The starting design was a 66-residue helical minibinder, modelled against a winged helix-turn-helix transcriptional regulator from Bacteroidota. Every structure and binding outcome described here was predicted by computer, not measured.

Target sequence: MFAIHMAKKHTETIDSKLKSAWQIISRMYNAEAAQYGGSIAIGHFLLNIDSDEGAYASDIAPKLGMESTSLSRIIKALEDEKLIIRKADKTDKRKVKIILTQKGKENKELAKKIVRNFNSEIENKIGKNKIEEFLKTVSDIISLAEERNKLIKQL

Starting binder: MKYTKKQFEINAAFLPEGLAFLLGVDLEKVRELYKELKKAKTKEEKLEIFNKASERWDEEFEEENQ

The binder's first helix and the following loop set I10, A13 and F14 against a largely hydrophobic target surface of A41, I42, M66 and I74. Binder Y3 hydrogen-bonded to target N30, and binder Q7 to the backbone of target G38. From the second helix, F21 and L22 reached the target's W22, A41 and H44. Farther along, binder D26 and D58 formed salt bridges with target K19 and R27, respectively, while binder F61 lay across target Q23, I24 and R27.

Each round altered the reference, meaning the best design so far, and was judged against it.

## Round 1: Y3T and L22K

Substituting Y3T and L22K together made predicted binding much weaker. The binder had no reliable pose, so its new contacts could not be read. Threonine may have been too short to reach target N30, and lysine brought a charge where leucine had rested against target A41 and H44. Either could have been responsible.

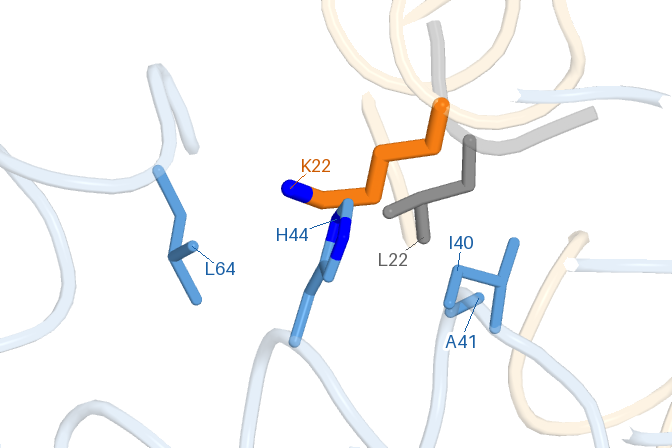
L22K near target I40, A41, H44 and L64, with the old side chain in gray, the new one in orange and target residues in blue. Only one of the repeated predictions is pictured each time, with dashes for its possible hydrogen bonds; the text goes by what most predictions agree on, which may be fewer bonds.

## Round 2: K6F and N65Y

With K6F and N65Y, predicted binding was stronger, and this design became the reference. In the first helix, K6 had only grazed target E81, whereas F6 nestled among target I42, A77, L78, E81 and L83. In the fourth helix, Y65 turned a marginal contact with target S20 and I24 into a firm one. Both rings plausibly buried more nonpolar surface, though this round could not separate them.

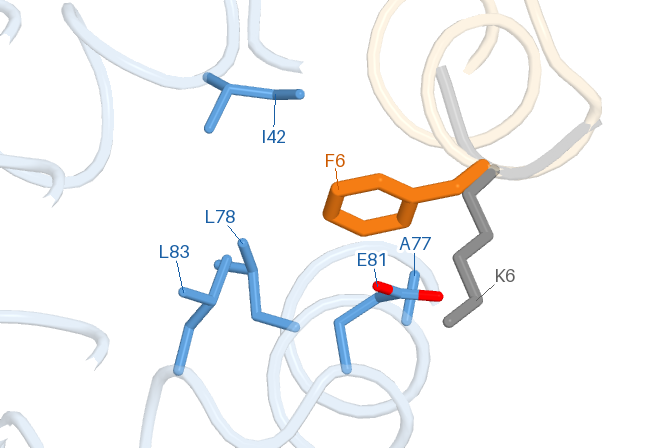
K6F among target I42, A77, L78, E81 and L83, with the old binder laid onto the new pose.

## Round 3: F6K

The reversal F6K weakened predicted binding. Lysine lay against target E81 but gave up the hydrophobic residues around it. Because binder Y65 stayed in place, this isolated a contribution from F6, probably through its cover of that patch. The phenylalanine was kept.

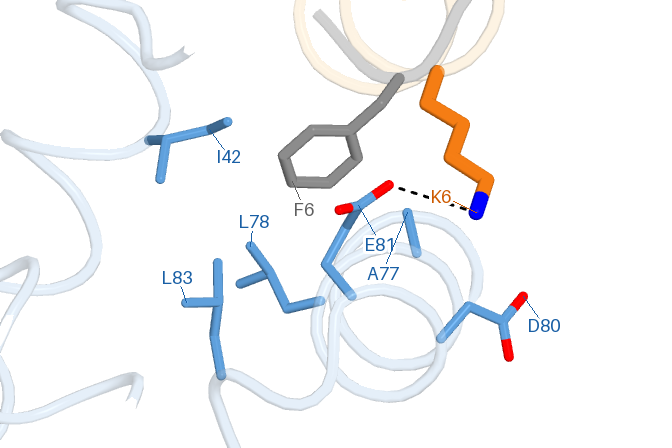
F6K beside target I42, A77, L78, D80, E81 and L83.

## Round 4: D58H

Predicted binding was weaker after D58H, in the fourth helix. Aspartate had made a salt bridge with target R27, which histidine scarcely reached. A mostly neutral ring is a poorer partner for arginine, which likely explains the loss, although the hydrogen bond from binder Y3 to target N30 also disappeared.

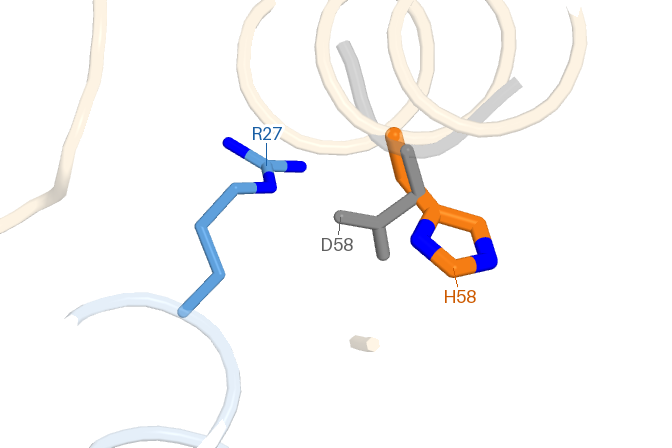
D58H next to target R27.

## Round 5: F14Y

F14Y left predicted binding about the same, so the reference kept F14. This loop residue had sat against target A41, H44 and M66. Tyrosine occupied the same site and added hydrogen bonds to target H44 and the backbone of target A41. Those bonds may only have repaid the cost of taking a hydroxyl group out of water.

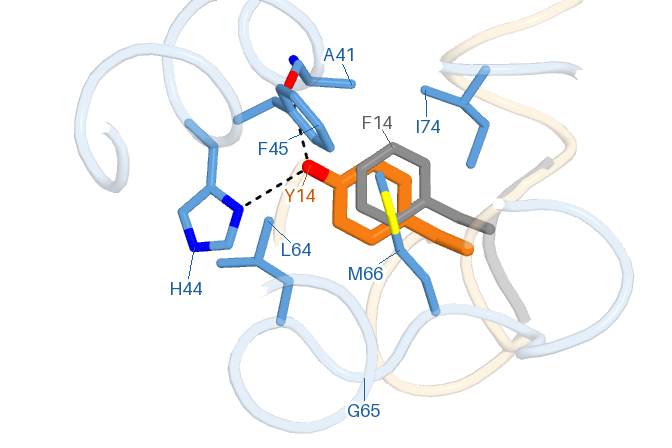
F14Y amid target A41, H44, F45, L64, G65, M66 and I74.

## Round 6: Y3L and L23F

Pairing Y3L with L23F gave much weaker predicted binding, and no dependable pose emerged. Leucine at binder position 3 had no hydroxyl to offer target N30. L23, in the second helix, had lightly brushed target S26, R27, N30 and I40, and a larger ring may not have fitted there. The two effects could not be told apart.

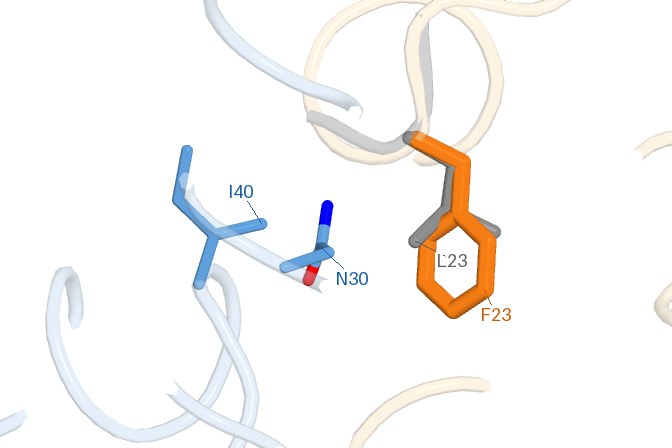
L23F near target N30 and I40.

## Round 7: G18Q

The substitution G18Q made no appreciable difference to predicted binding and was not adopted here. Glycine, in the second helix, had no persistent contact with the target. Glutamine only skimmed target H44 and L64, presumably too lightly to matter.

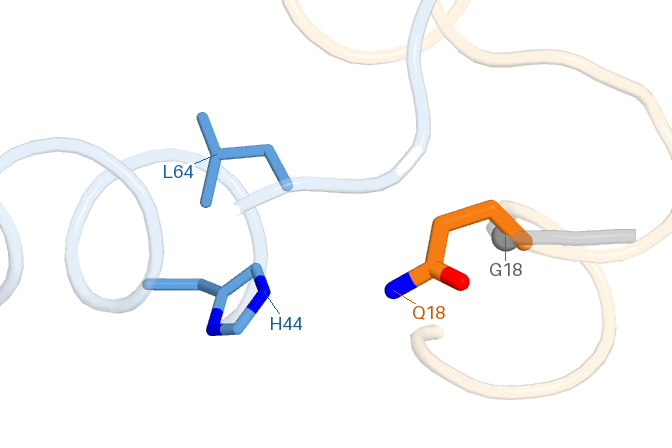
G18Q beside target H44 and L64.

## Round 8: L15F and W57M

L15F and W57M together weakened predicted binding. In the loop, L15 had leaned on target G65, while F15 also reached target M66 and E67 and made a backbone hydrogen bond with G65. Binder position 57 stayed at the fringe of target R27 with either side chain. Since the interface appeared to grow, the contacts did not explain the result.

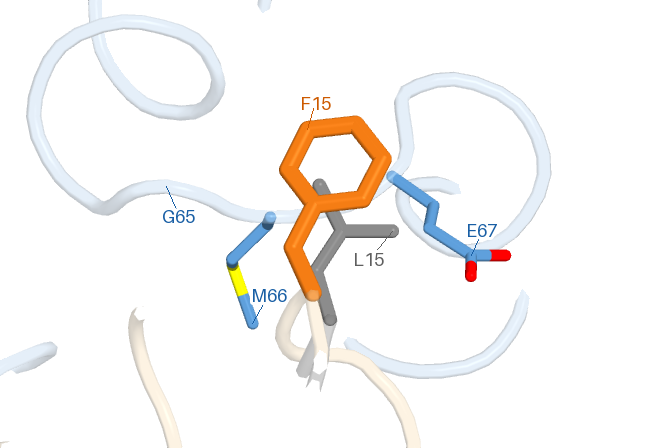
L15F along target G65, M66 and E67.

## Round 9: W57E

On its own, W57E made predicted binding weaker. Like the tryptophan, glutamate hardly met target R27, and no salt bridge formed. Elsewhere, binder G24 and D26 lost their hydrogen bonds to target S26 and Q23, although binder L23 picked up a backbone bond to S26. The tryptophan may have supported the binder's own fold, which would also fit round 8.

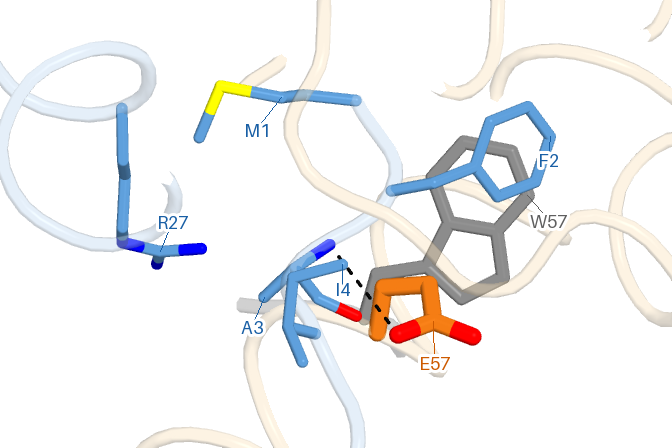
W57E with target M1, F2, A3, I4 and R27.

## Round 10: Y3L and E9L

Predicted binding became much weaker with Y3L and E9L. The hydrogen bond to target N30 vanished, as did the faint contact between binder E9 and target A77, and neither leucine found a lasting partner. Replacing Y3 was the common thread with rounds 1 and 6, suggesting that it anchored the binder, though each time another substitution came with it.

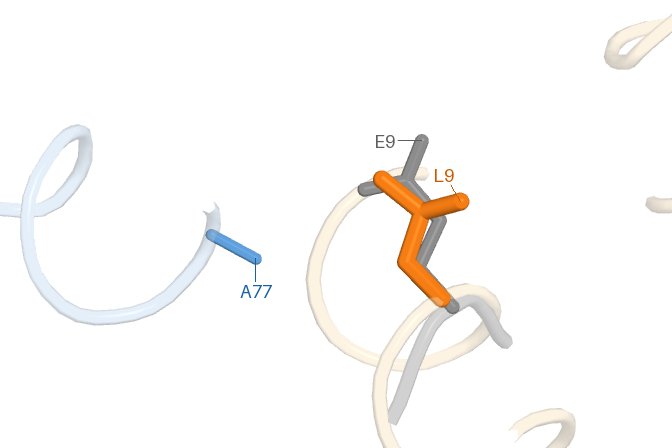
E9L near target A77.

## Round 11: I10L

After I10L, predicted binding was essentially unchanged, and I10 stayed. From the first helix, isoleucine had contacted target A41, I42, I74 and L78, and leucine retained all but L78. This hydrophobic site seemed to tolerate different branching in a side chain of the same size.

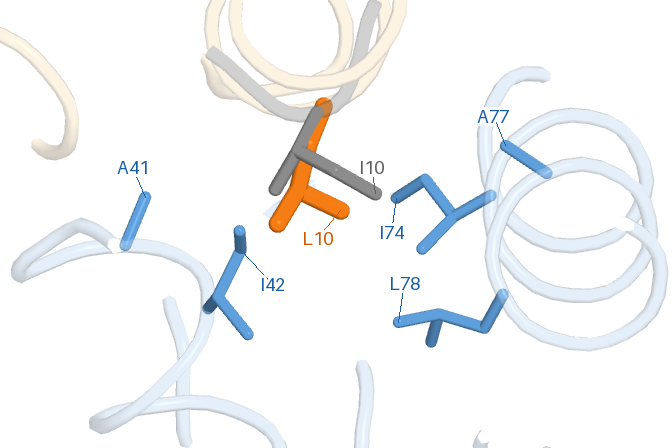
I10L among target A41, I42, I74, A77 and L78.

## Round 12: F6K and F14I

Combining F6K with F14I led to weaker predicted binding. K6 formed a salt bridge with target E81, but left the hydrophobic patch and sat near the like charge of target K103. I14 touched target I74 in place of A41, H44 and M66, and binder I10 and L15 lost contacts too. F6K had already been costly alone, so the effect of F14I remained uncertain.

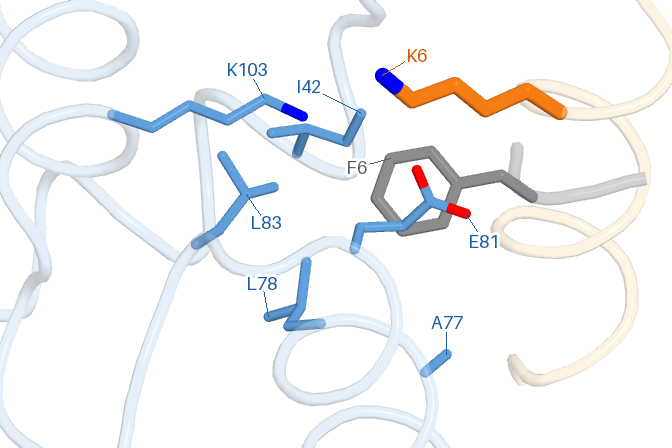
F6K with target I42, A77, L78, E81, L83 and K103.

## Round 13: N11A

N11A strengthened predicted binding and joined the reference. Asparagine, in the first helix, had made glancing contact with target S39 and A41, and alanine just grazed A41. The gains lay elsewhere: binder Q7 met target I42, binder A13 made a backbone hydrogen bond with target E67, and the backbone of binder L23 bonded to target R27. A small, helix-favoring residue may have let the binder settle more closely.

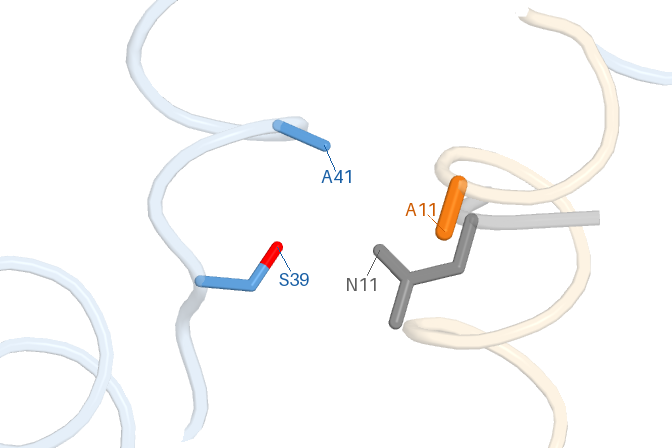
N11A next to target S39 and A41.

## Round 14: Q7Y and F21Y

With Q7Y and F21Y, predicted binding was much weaker. Y21 met target W22 just as phenylalanine had. Y7 kept the hydrogen bond to the backbone of target G37 but lost the one to G38. Binder M1, Y3 and I10 also lost their respective contacts with target A34, N30 and A41. A bulky ring at position 7 may have displaced this end of the binder, but neither substitution was tested alone.

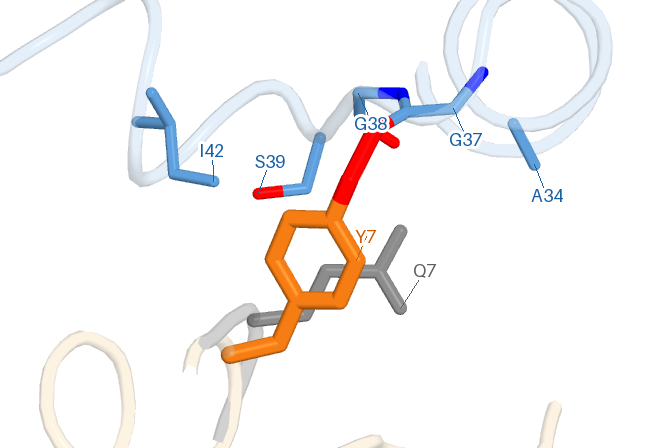
Q7Y near target A34, G37, G38, S39 and I42.

## Round 15: F14Y and L15K

F14Y and L15K together produced stronger predicted binding, and both were carried forward. Y14 again hydrogen-bonded to target H44 and the backbone of target A41. K15 kept leucine's backbone bond to target G65 and its contacts with G65 and E67, while adding target M66. Lysine's charge may have suited the acidic E67, although no salt bridge appeared. F14Y had been neutral in an earlier reference, hinting that K15 or the combination mattered.

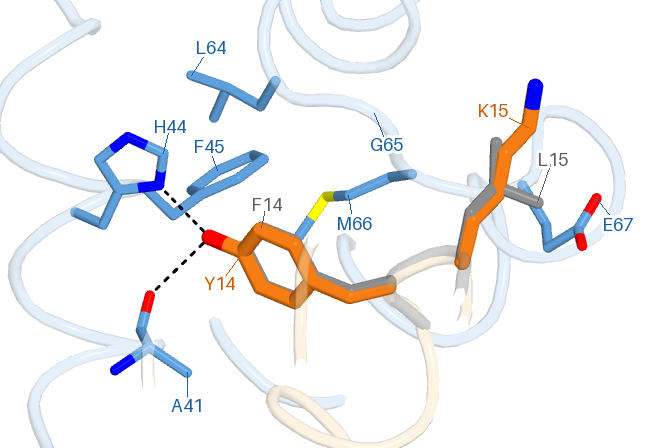
F14Y and L15K with target A41, H44, F45, L64, G65, M66 and E67.

## Round 16: K15A

Trimming the lysine with K15A weakened predicted binding, so K15 remained. The backbone hydrogen bond to target G65 survived, but the close fit along target G65, M66 and E67 was gone. The side chain therefore seemed to contribute in its own right, through its reach, its charge or both.

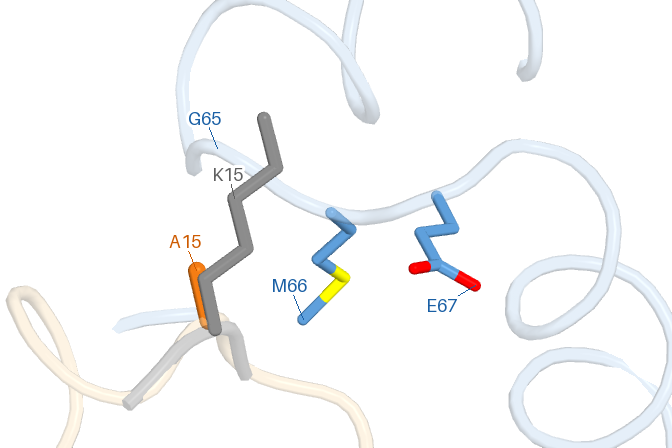
K15A beside target G65, M66 and E67.

## Round 17: G18Q

Made in the updated reference, G18Q gave stronger predicted binding and was kept. Where glycine had no stable contact, glutamine now rested on target G65. Meanwhile, binder Y14 lost its hydrogen bond to target H44, and binder Q7 and L22 drew away from target I42 and A41, respectively. The same substitution had been neutral in round 7, so its value probably depended on the intervening changes at binder positions 11, 14 and 15.

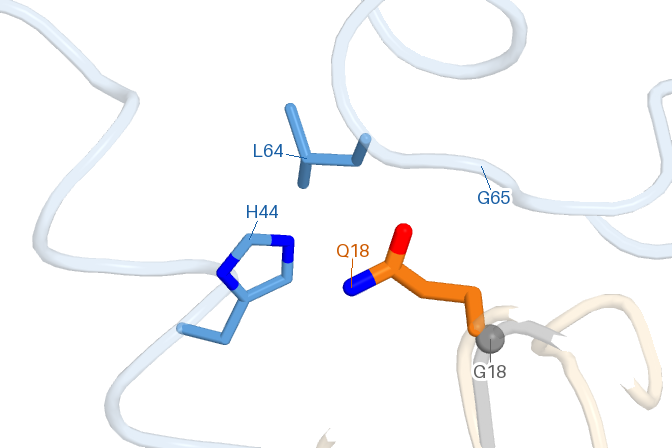
G18Q near target H44, L64 and G65.

## The best design and what the target wants

The best design carried K6F, N11A, F14Y, L15K, G18Q and N65Y. Its predicted binding was much stronger than that of the starting design, and its interface was modelled with confidence.

Final binder: MKYTKFQFEIAAAYKPEQLAFLLGVDLEKVRELYKELKKAKTKEEKLEIFNKASERWDEEFEEEYQ

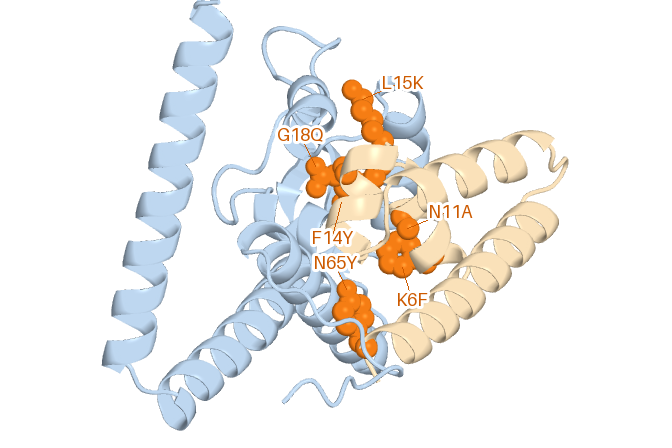
The whole final complex, with the target in pale blue, the binder in pale orange and side chains that differ from the start as orange spheres.

The predictions favored hydrophobic cover of the target patch around I42, I74 and L78, with phenylalanine at binder position 6 and isoleucine or leucine at 10. Alanine was preferred to asparagine at 11. Near target H44 and the G65 to E67 loop, they favored an aromatic ring at binder position 14, lysine at 15 and, with those changes in place, glutamine at 18.

Along the target helix running through K19 and N30, the favored binder kept Y3 bonded to target N30 and an acidic D58 paired with target R27. Tryptophan was preferred at binder position 57 despite little direct contact. Binder Q7, F21, L22, D26, F61 and Y65 also formed part of the modelled interface, although their individual contributions were never isolated.

The predictions argued against lysine at binder position 6, alanine at 15, glutamate at 57 and histidine at 58. The largest predicted losses came from paired substitutions that either removed Y3 or cost it its hydrogen bond, making that tyrosine and its surroundings the part of the binder to change most cautiously.